# Shaping a minibinder against a TIGR04076 family protein

The target was a TIGR04076 family protein. Its binding site combined a largely hydrophobic helical surface, a strand with backbone groups available for hydrogen bonding, and loops carrying aromatic and charged side chains.

Target sequence: MILIRGELHQSPMSEDRCIRDEPWHVECCVKSQTGHCAAGHKEGDEILFTEQEVKGRICISALYSMVPKVYAMIYNARFPWLKDQCVATHTCPDGLNPVTFELVRRNPVRE

The binder was a 75-residue miniprotein that met this site with three helices, a short strand and nearby loops.

Starting binder sequence: SLRKKRFLRKLMRLYKRFLDLMSDKQMLLFAQGYGGGQGPPPKDPKVLRLMAEFEADRFALAAKYKISNQIDFNQ

This is the structural model for those sequences.
């Protein structure tokens, strides 16, 4: 059930960048929370996104709103407006009690 | 749980249907459009329409799988 963007093409040459087209992991951490979050998020909560799994607990509205961004990040998307392509922020859709997440993409080879 | 895994699979499949309707540039704007802070707001009418449709469809999906205001994938 994995969303795979485009045809994977394996290169015979291995390098730290693009020889094997492996999906990233995205670590999601609550960076700040204002007011009362109905889902109970607190600063420091961690959620891990991989190609096939999500680990952790997350507000359903936040999950829905970040899925497009997280999976683009997993599949190595480049966002022209980000200075560090490995680090993005995401604010949940609750305008009165927003939760801000930091999303950091990591190479799964380290684990 | 099996219900949460089925929900996640359906959510990913829903997103893929929307990806198939967009160019790579449109997809990046679609992805950014839900997050605050960094990056331009989407102005592309097709991206804005697809964001609204995805929002409606995800709400219906949560109702179908009885997903409350949070989901814990560790259980």
């Amino acid at each position: 059930m994995i969303l795979i963007r485009g045809e994977l093409h394996q290169s015979p040459m291995s390098e730290d960048r693009c020889i094997r087209d492996e999906p990233w992991h995205v670590e999601c951490c609550v960076k700040s929370q204002t007011g009362h979050c109905a889902a109970g998020h607190k600063e420091g909560d961690e959620i891990l996104f991989t190609e096939q799994e999500v680990k952790g607990r997350i507000c359903i509205s936040a999950l829905y709103s970040m899925v497009p961004k997280v999976y683009a990040m997993i599949y190595n998307a480049r966002f022209p407006w980000l200075k560090d392509q490995c680090v993005a922020t995401h604010t949940c859709p609750d305008g009165l009690n927003p939760v801000t997440f930091e999303l950091v993409r990591r190479n799964p080879v380290r684990e | 749980s099996l219900r949460k895994k089925r929900f996640l699979r359906k959510l990913m499949r829903l997103y893929k249907r929307f990806l198939d309707l967009m160019s790579d540039k449109q997809m990046l704007l679609f992805a950014q459009g839900y997050g605050g802070g960094q990056g331009p707001p989407p102005k592309d009418p097709k991206v804005l329409r697809l964001m609204a449709e995805f929002e409606a469809d995800r709400f219906a999906l949560a109702a179908k799988y009885k997903i409350s205001n949070q989901i814990d994938f560790n259980q």

All structures here were computer models, and all binding outcomes were predicted from them, not measured. Each mutant was made from the current lead, the best design up to that point, and ranked against it.

## Helix 2, helix 3 and their adjoining segments

The first mutant changed G to T at position 36, in the binder loop after helix 2, where the glycine grazed target T89 and T91. It ranked far worse than the starting design and was dropped. No reliable bound arrangement emerged, so the threonine's contacts were unknown. Glycine needs little room and allows unusual backbone angles, and a branched threonine may have been too bulky or too restrictive here.

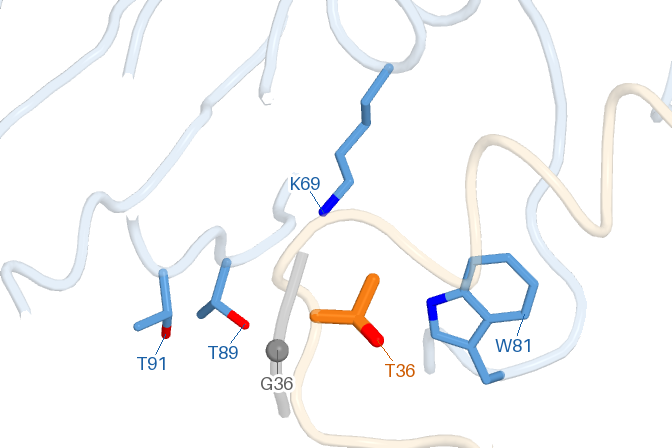
G to T at binder position 36, with the old residue in gray, the new one in orange, and target K69, W81, T89 and T91 in blue. Throughout, dashed lines are the polar contacts of just the one model drawn; some don't hold up in repeat predictions, and the text doesn't count them.

The next paired F to Y at position 30 with A to E at position 62. Binder F30 had rested on target P68, and binder A62 on target Y64. This mutant also ranked far lower and could not be placed with confidence. Both substitutions brought polar groups to nonpolar contacts, where shedding water is costly, but either could have been responsible.

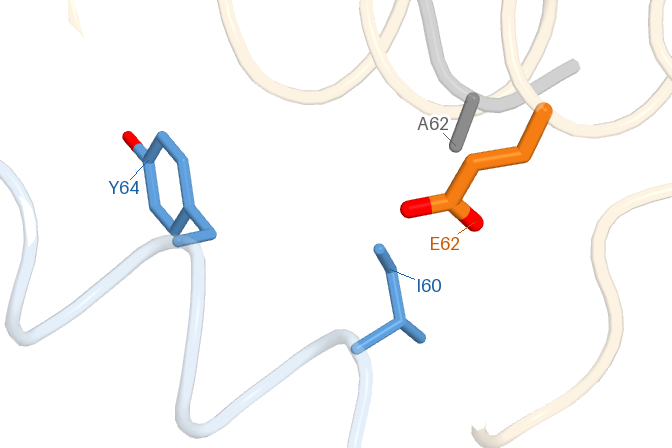
A to E at binder position 62, shown with target I60 and Y64.

Q to D at position 32 came with Q to V at position 70. The first glutamine, in helix 2, had lain against target W81, and the second, in the strand, against target R57. The pair ranked far higher and became the current lead.

Binder D32 formed a salt bridge with target K69 and a hydrogen bond with target W81, while binder V70 touched target A39 and R57. Pairing opposite charges plausibly helped, as could valine's preference for strands, although the two effects were not separated.

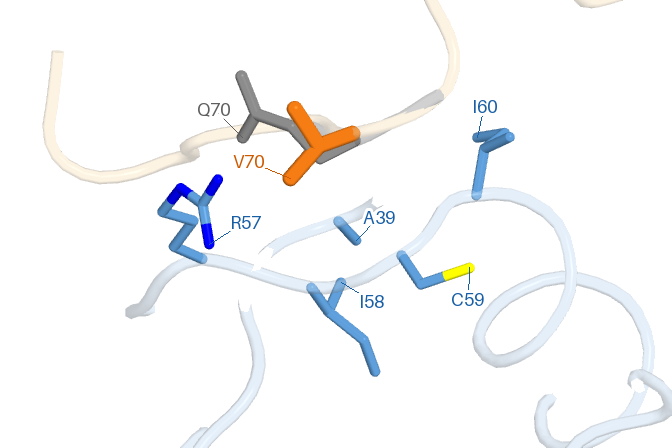
Q to V at binder position 70, shown with target A39, R57, I58, C59 and I60.

In helix 3, R to F at position 58 replaced an arginine that leaned on target Y64 and made a backbone hydrogen bond to it. The mutant ranked better and took over as the current lead. The new ring reached target I60, L63 and Y64, and binder Y34, E55 and F59 gained contacts on that patch as helix 1 lost some. An aromatic side chain probably suited this hydrophobic surface better than a charged one.

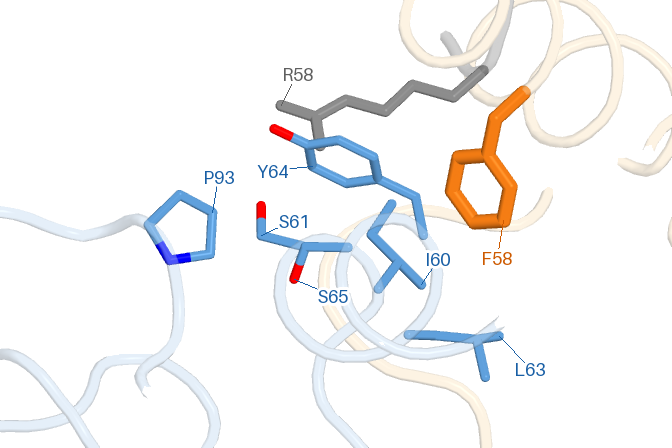
R to F at binder position 58, with target residues including I60, L63 and Y64.

## Across the target's helical face and the W81 loop

D to M at position 24 altered a helix 2 residue with no lasting target contact. The ranking was essentially unchanged, and the current lead stayed. The methionine reached target H9, but this contact outside the main site apparently added little.

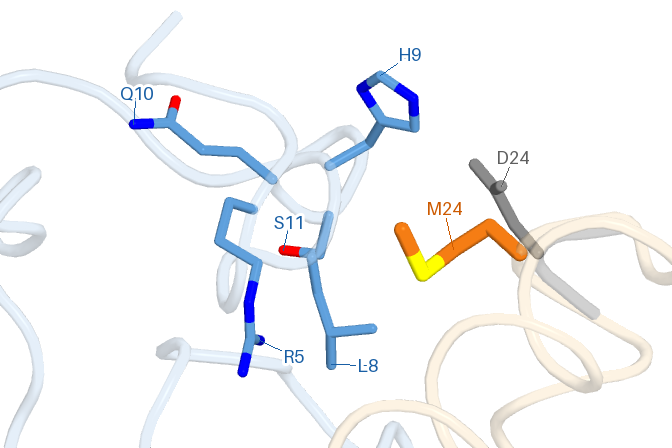
D to M at binder position 24, shown with target R5, L8, H9, Q10 and S11.

Another mutant combined K to L at position 16, L to F at position 29, A to I at position 31 and D to W at position 32. Binder K16 had no regular partner, while L29 touched target W81. Binder A31 sat against target P68 and K69, and binder D32 bonded to target K69 and W81.

The combination ranked far worse, leaving no trustworthy complex. It removed the salt bridge's acidic partner and enlarged three nearby side chains, so lost charge pairing and crowding were both plausible causes.

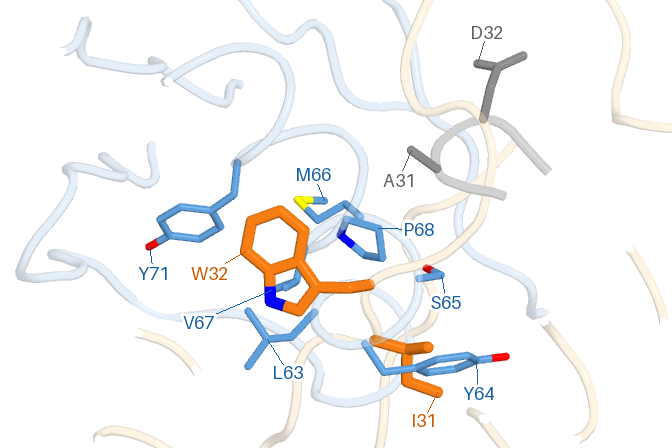
A to I at binder position 31 and D to W at position 32, overlaid on the earlier design's pose with target residues including Y64, S65 and P68.

Next came M to N at position 12, Y to L at position 15, D to Y at position 24 and N to W at position 69. In helix 1, M12 and Y15 had touched target Y71, with Y15 also contacting target P68 and hydrogen bonding to its backbone. Binder D24 was unengaged, and binder N69 shared a backbone hydrogen bond with target I60. The result ranked about level with the current lead and was not kept.

Binder N12 and Y24 bonded to the backbones of target E51 and R78, respectively. The leucine covered target V67, P68 and Y71, and the tryptophan added packing on target A38, A39 and I60. These additional contacts did not explain the flat result.

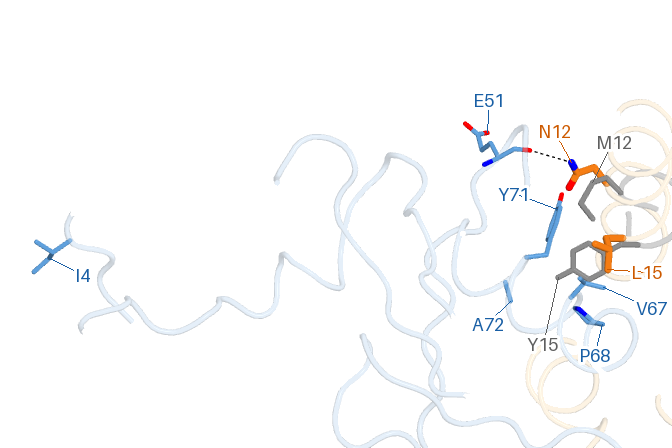
Y to L at binder position 15 and M to N at position 12, with target residues including E51, V67, P68 and Y71.

L to A at position 29 trimmed a side chain that lay on target W81. It ranked about the same, so the leucine stayed. The alanine hardly reached the tryptophan, suggesting that this packing was dispensable or was offset by contacts gained elsewhere.

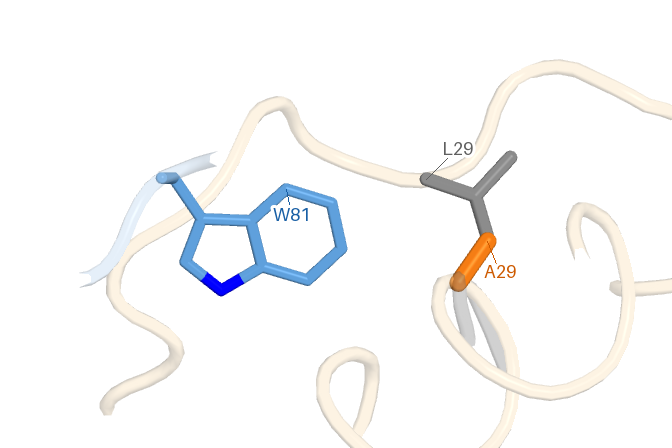
L to A at binder position 29, shown with target W81.

F to L at position 59 removed a helix 3 ring that contacted target I60 and Y64. Again the ranking held steady, and the current lead remained. The leucine only brushed target I60, so the ring's packing seemed to contribute little.

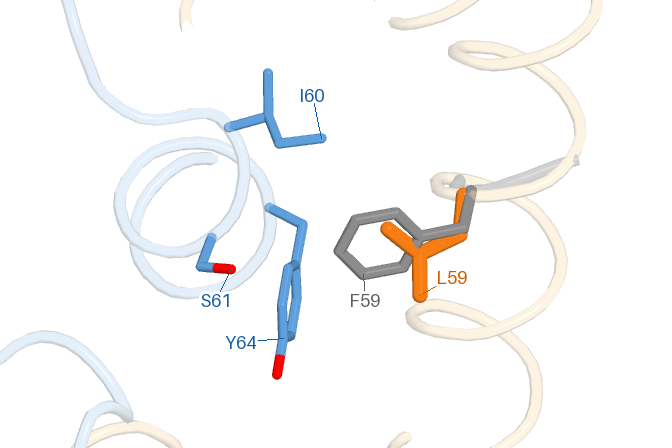
F to L at binder position 59, shown with target I60, S61 and Y64.

L to A at position 29 was then paired with Y to L at position 34, where the tyrosine had rested on target Y64 and S65. The pair ranked neither clearly higher nor lower and was set aside. Binder L34 kept those partners and added target P68, while A29 made little contact. An aliphatic side chain could apparently stand in for the tyrosine.

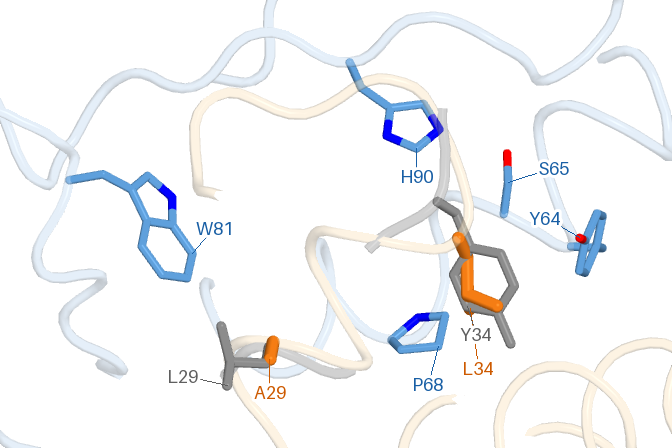
Y to L at binder position 34 and L to A at position 29, with target residues including Y64, S65, P68 and W81.

A further mutant carried D to T at position 20, M to Q at position 27, E to K at position 55 and F to M at position 58. Binder D20 had no persistent contact, and M27 touched target A72. Binder E55 and F58 both met target Y64, with F58 extending to target I60 and L63.

This mutant ranked lower. The glutamine lost target A72 and the methionine lost target L63, while the lysine still met target Y64 and the threonine stayed unengaged. Reduced hydrophobic packing was a reasonable explanation, though the charge reversal could also have mattered.

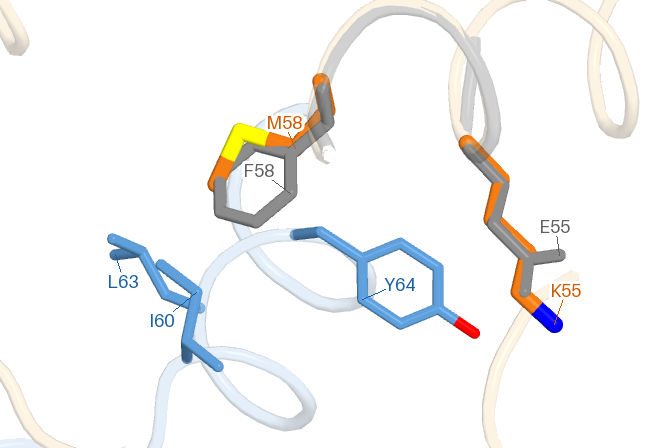
F to M at binder position 58 and E to K at position 55, shown with target I60, L63 and Y64.

Y to V at position 15 and D to E at position 24 were tried together with L to A at position 29 and Y to L at position 34. Binder Y15 had engaged target P68 and Y71, while binder D24 had no steady partner. The leucine had met target W81, and binder Y34 had met target Y64 and S65. The mutant ranked higher, and all four substitutions passed into the current lead.

Binder V15 lay against target V67, P68 and Y71, and L34 against target Y64, S65 and P68, while binder E24 and A29 made little or no contact. Binder L11 and M12 also gained target V67, and K16 reached target Y71. The smaller valine may have let helix 1 settle more favorably. The substitutions at 29 and 34 had been neutral as a pair, but no mutant isolated the valine's effect.

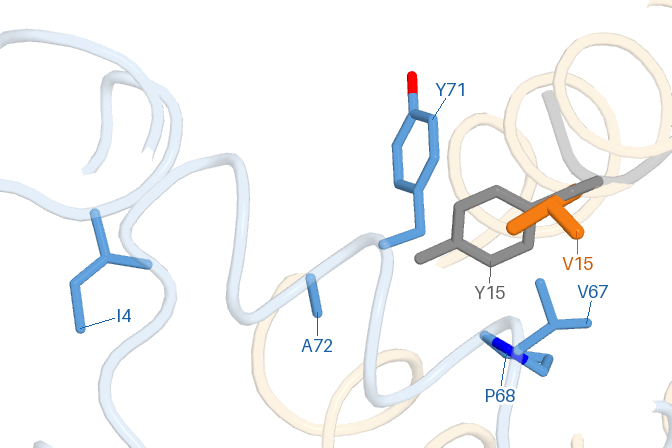
Y to V at binder position 15, with target residues including V67, P68 and Y71.

## The start of helix 1 and the binder's loops

F to M at position 7 and S to W at position 68 changed residues that only skimmed target L63 and I60, respectively. The ranking scarcely moved, and neither was retained. The methionine found no stable contact and the tryptophan remained at the fringe of target I60, suggesting that neither side chain carried much of the interface.

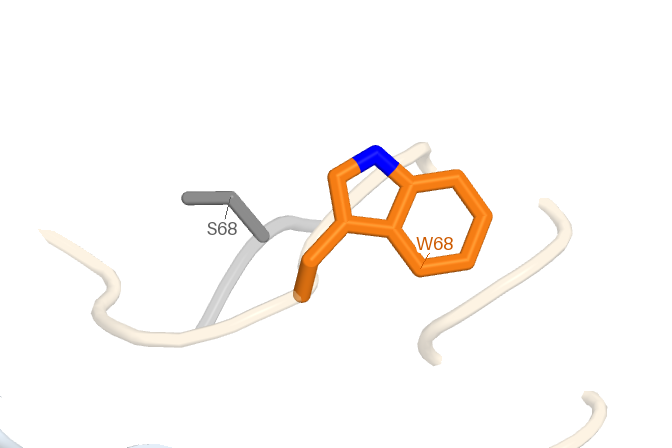
S to W at binder position 68, with no target residue near enough to be drawn.

The following mutant combined L to D at position 8, K to E at position 16, L to M at position 28 and F to N at position 59. Binder L8 had touched target E53 and V54, and K16 target Y71. Binder L28 had lain along target R78, F79 and P80, and F59 on target I60 and Y64. Together the substitutions ranked worse.

The aspartate kept target V54 and bonded to its backbone, the glutamate kept target Y71, the methionine added target W81, and the asparagine lost contact. Since reduced packing at binder position 59 had been tolerated earlier, placing an acid near target E53 was a plausible cause, though not an isolated one.

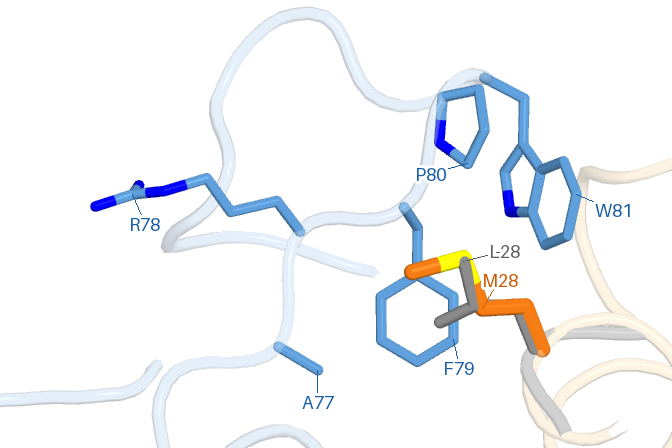
L to M at binder position 28, shown with target A77, R78, F79, P80 and W81.

P to A at position 40 accompanied S to M at position 68. The proline had rested on target W81, and the serine had lightly touched target I60. This pair ranked roughly even with the current lead, which stayed. The alanine lost its contact and the methionine gained little, so the proline's packing appeared nonessential.

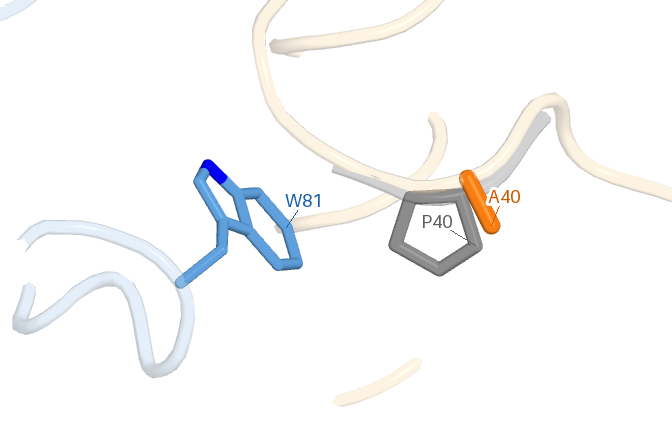
P to A at binder position 40, shown with target W81.

G to L at position 35 added a side chain just after helix 2, where glycine made glancing contact with target S65, H90 and T91. The mutant ranked lower. The leucine met target P93 and made a backbone hydrogen bond to target H90, so the contacts did not account for the drop. The loop may have needed glycine's backbone freedom.

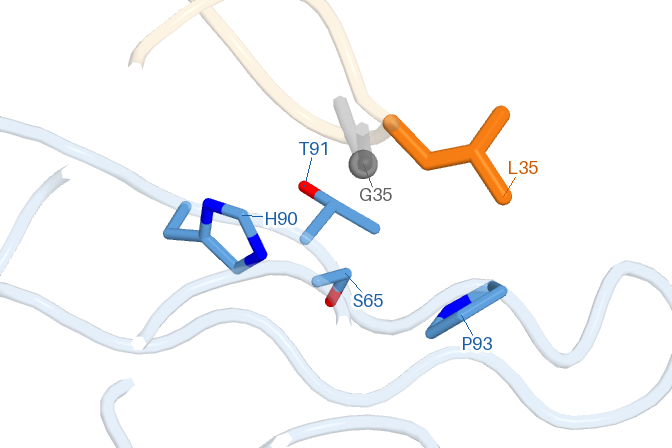
G to L at binder position 35, shown with target S65, H90, T91 and P93.

G to Y at position 35 replaced the same lightly contacting glycine, alongside Q to A at position 38. The glutamine had touched target L82, A88 and T89 and hydrogen bonded to the T89 backbone. This mutant ranked worse too. The tyrosine reached target Y64, S65 and P93, but the alanine merely grazed target W81. Losing glycine's flexibility, the glutamine's contacts or both could have explained it.

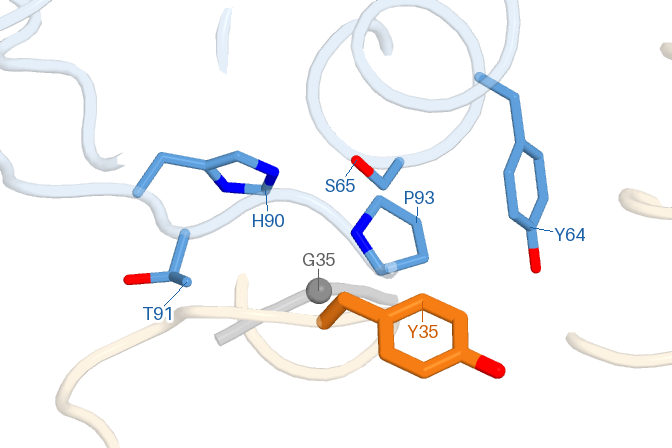
G to Y at binder position 35, with target residues including Y64, S65 and P93.

## The whole interface

The best design carried V15, E24, A29, D32, L34, F58 and V70 in place of the starting residues. It ranked far higher than the start, and its interface was predicted with confidence.

Final binder sequence: SLRKKRFLRKLMRLVKRFLDLMSEKQMLAFADGLGGGQGPPPKDPKVLRLMAEFEADFFALAAKYKISNVIDFNQ

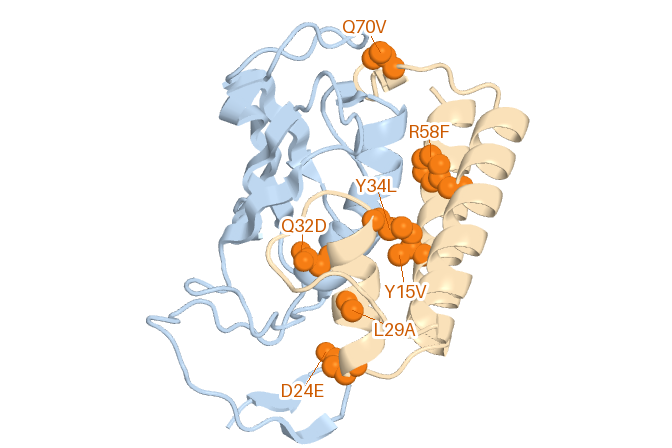
The final complex, with the target in pale blue, the binder in pale orange and the side chains that differ from the start as orange spheres.

The predictions favored hydrophobic coverage of the target's helical face. The clearest case was phenylalanine over arginine at binder position 58, against target I60, L63 and Y64. Aliphatic residues at binder positions 11, 15 and 34, with F30 and a small A31, extended that coverage across target V67, P68 and Y71. Binder L8 covered target V54.

They also favored an aspartate at binder position 32 facing target K69, together with valine at position 70. Around that valine, binder N69, I71 and F73 made backbone hydrogen bonds with target I60, I58 and G56. The loop after helix 2 fared best with glycine at positions 35 and 36, whereas binder positions 7, 24, 40 and 68 tolerated change, and position 29 accepted alanine.

The clearest thing to avoid was a bulky replacement for either glycine. Mutants with several substitutions also argued, less directly, against crowding binder positions 31 and 32 and against putting polar or charged groups into hydrophobic contacts such as those at binder positions 8 and 30.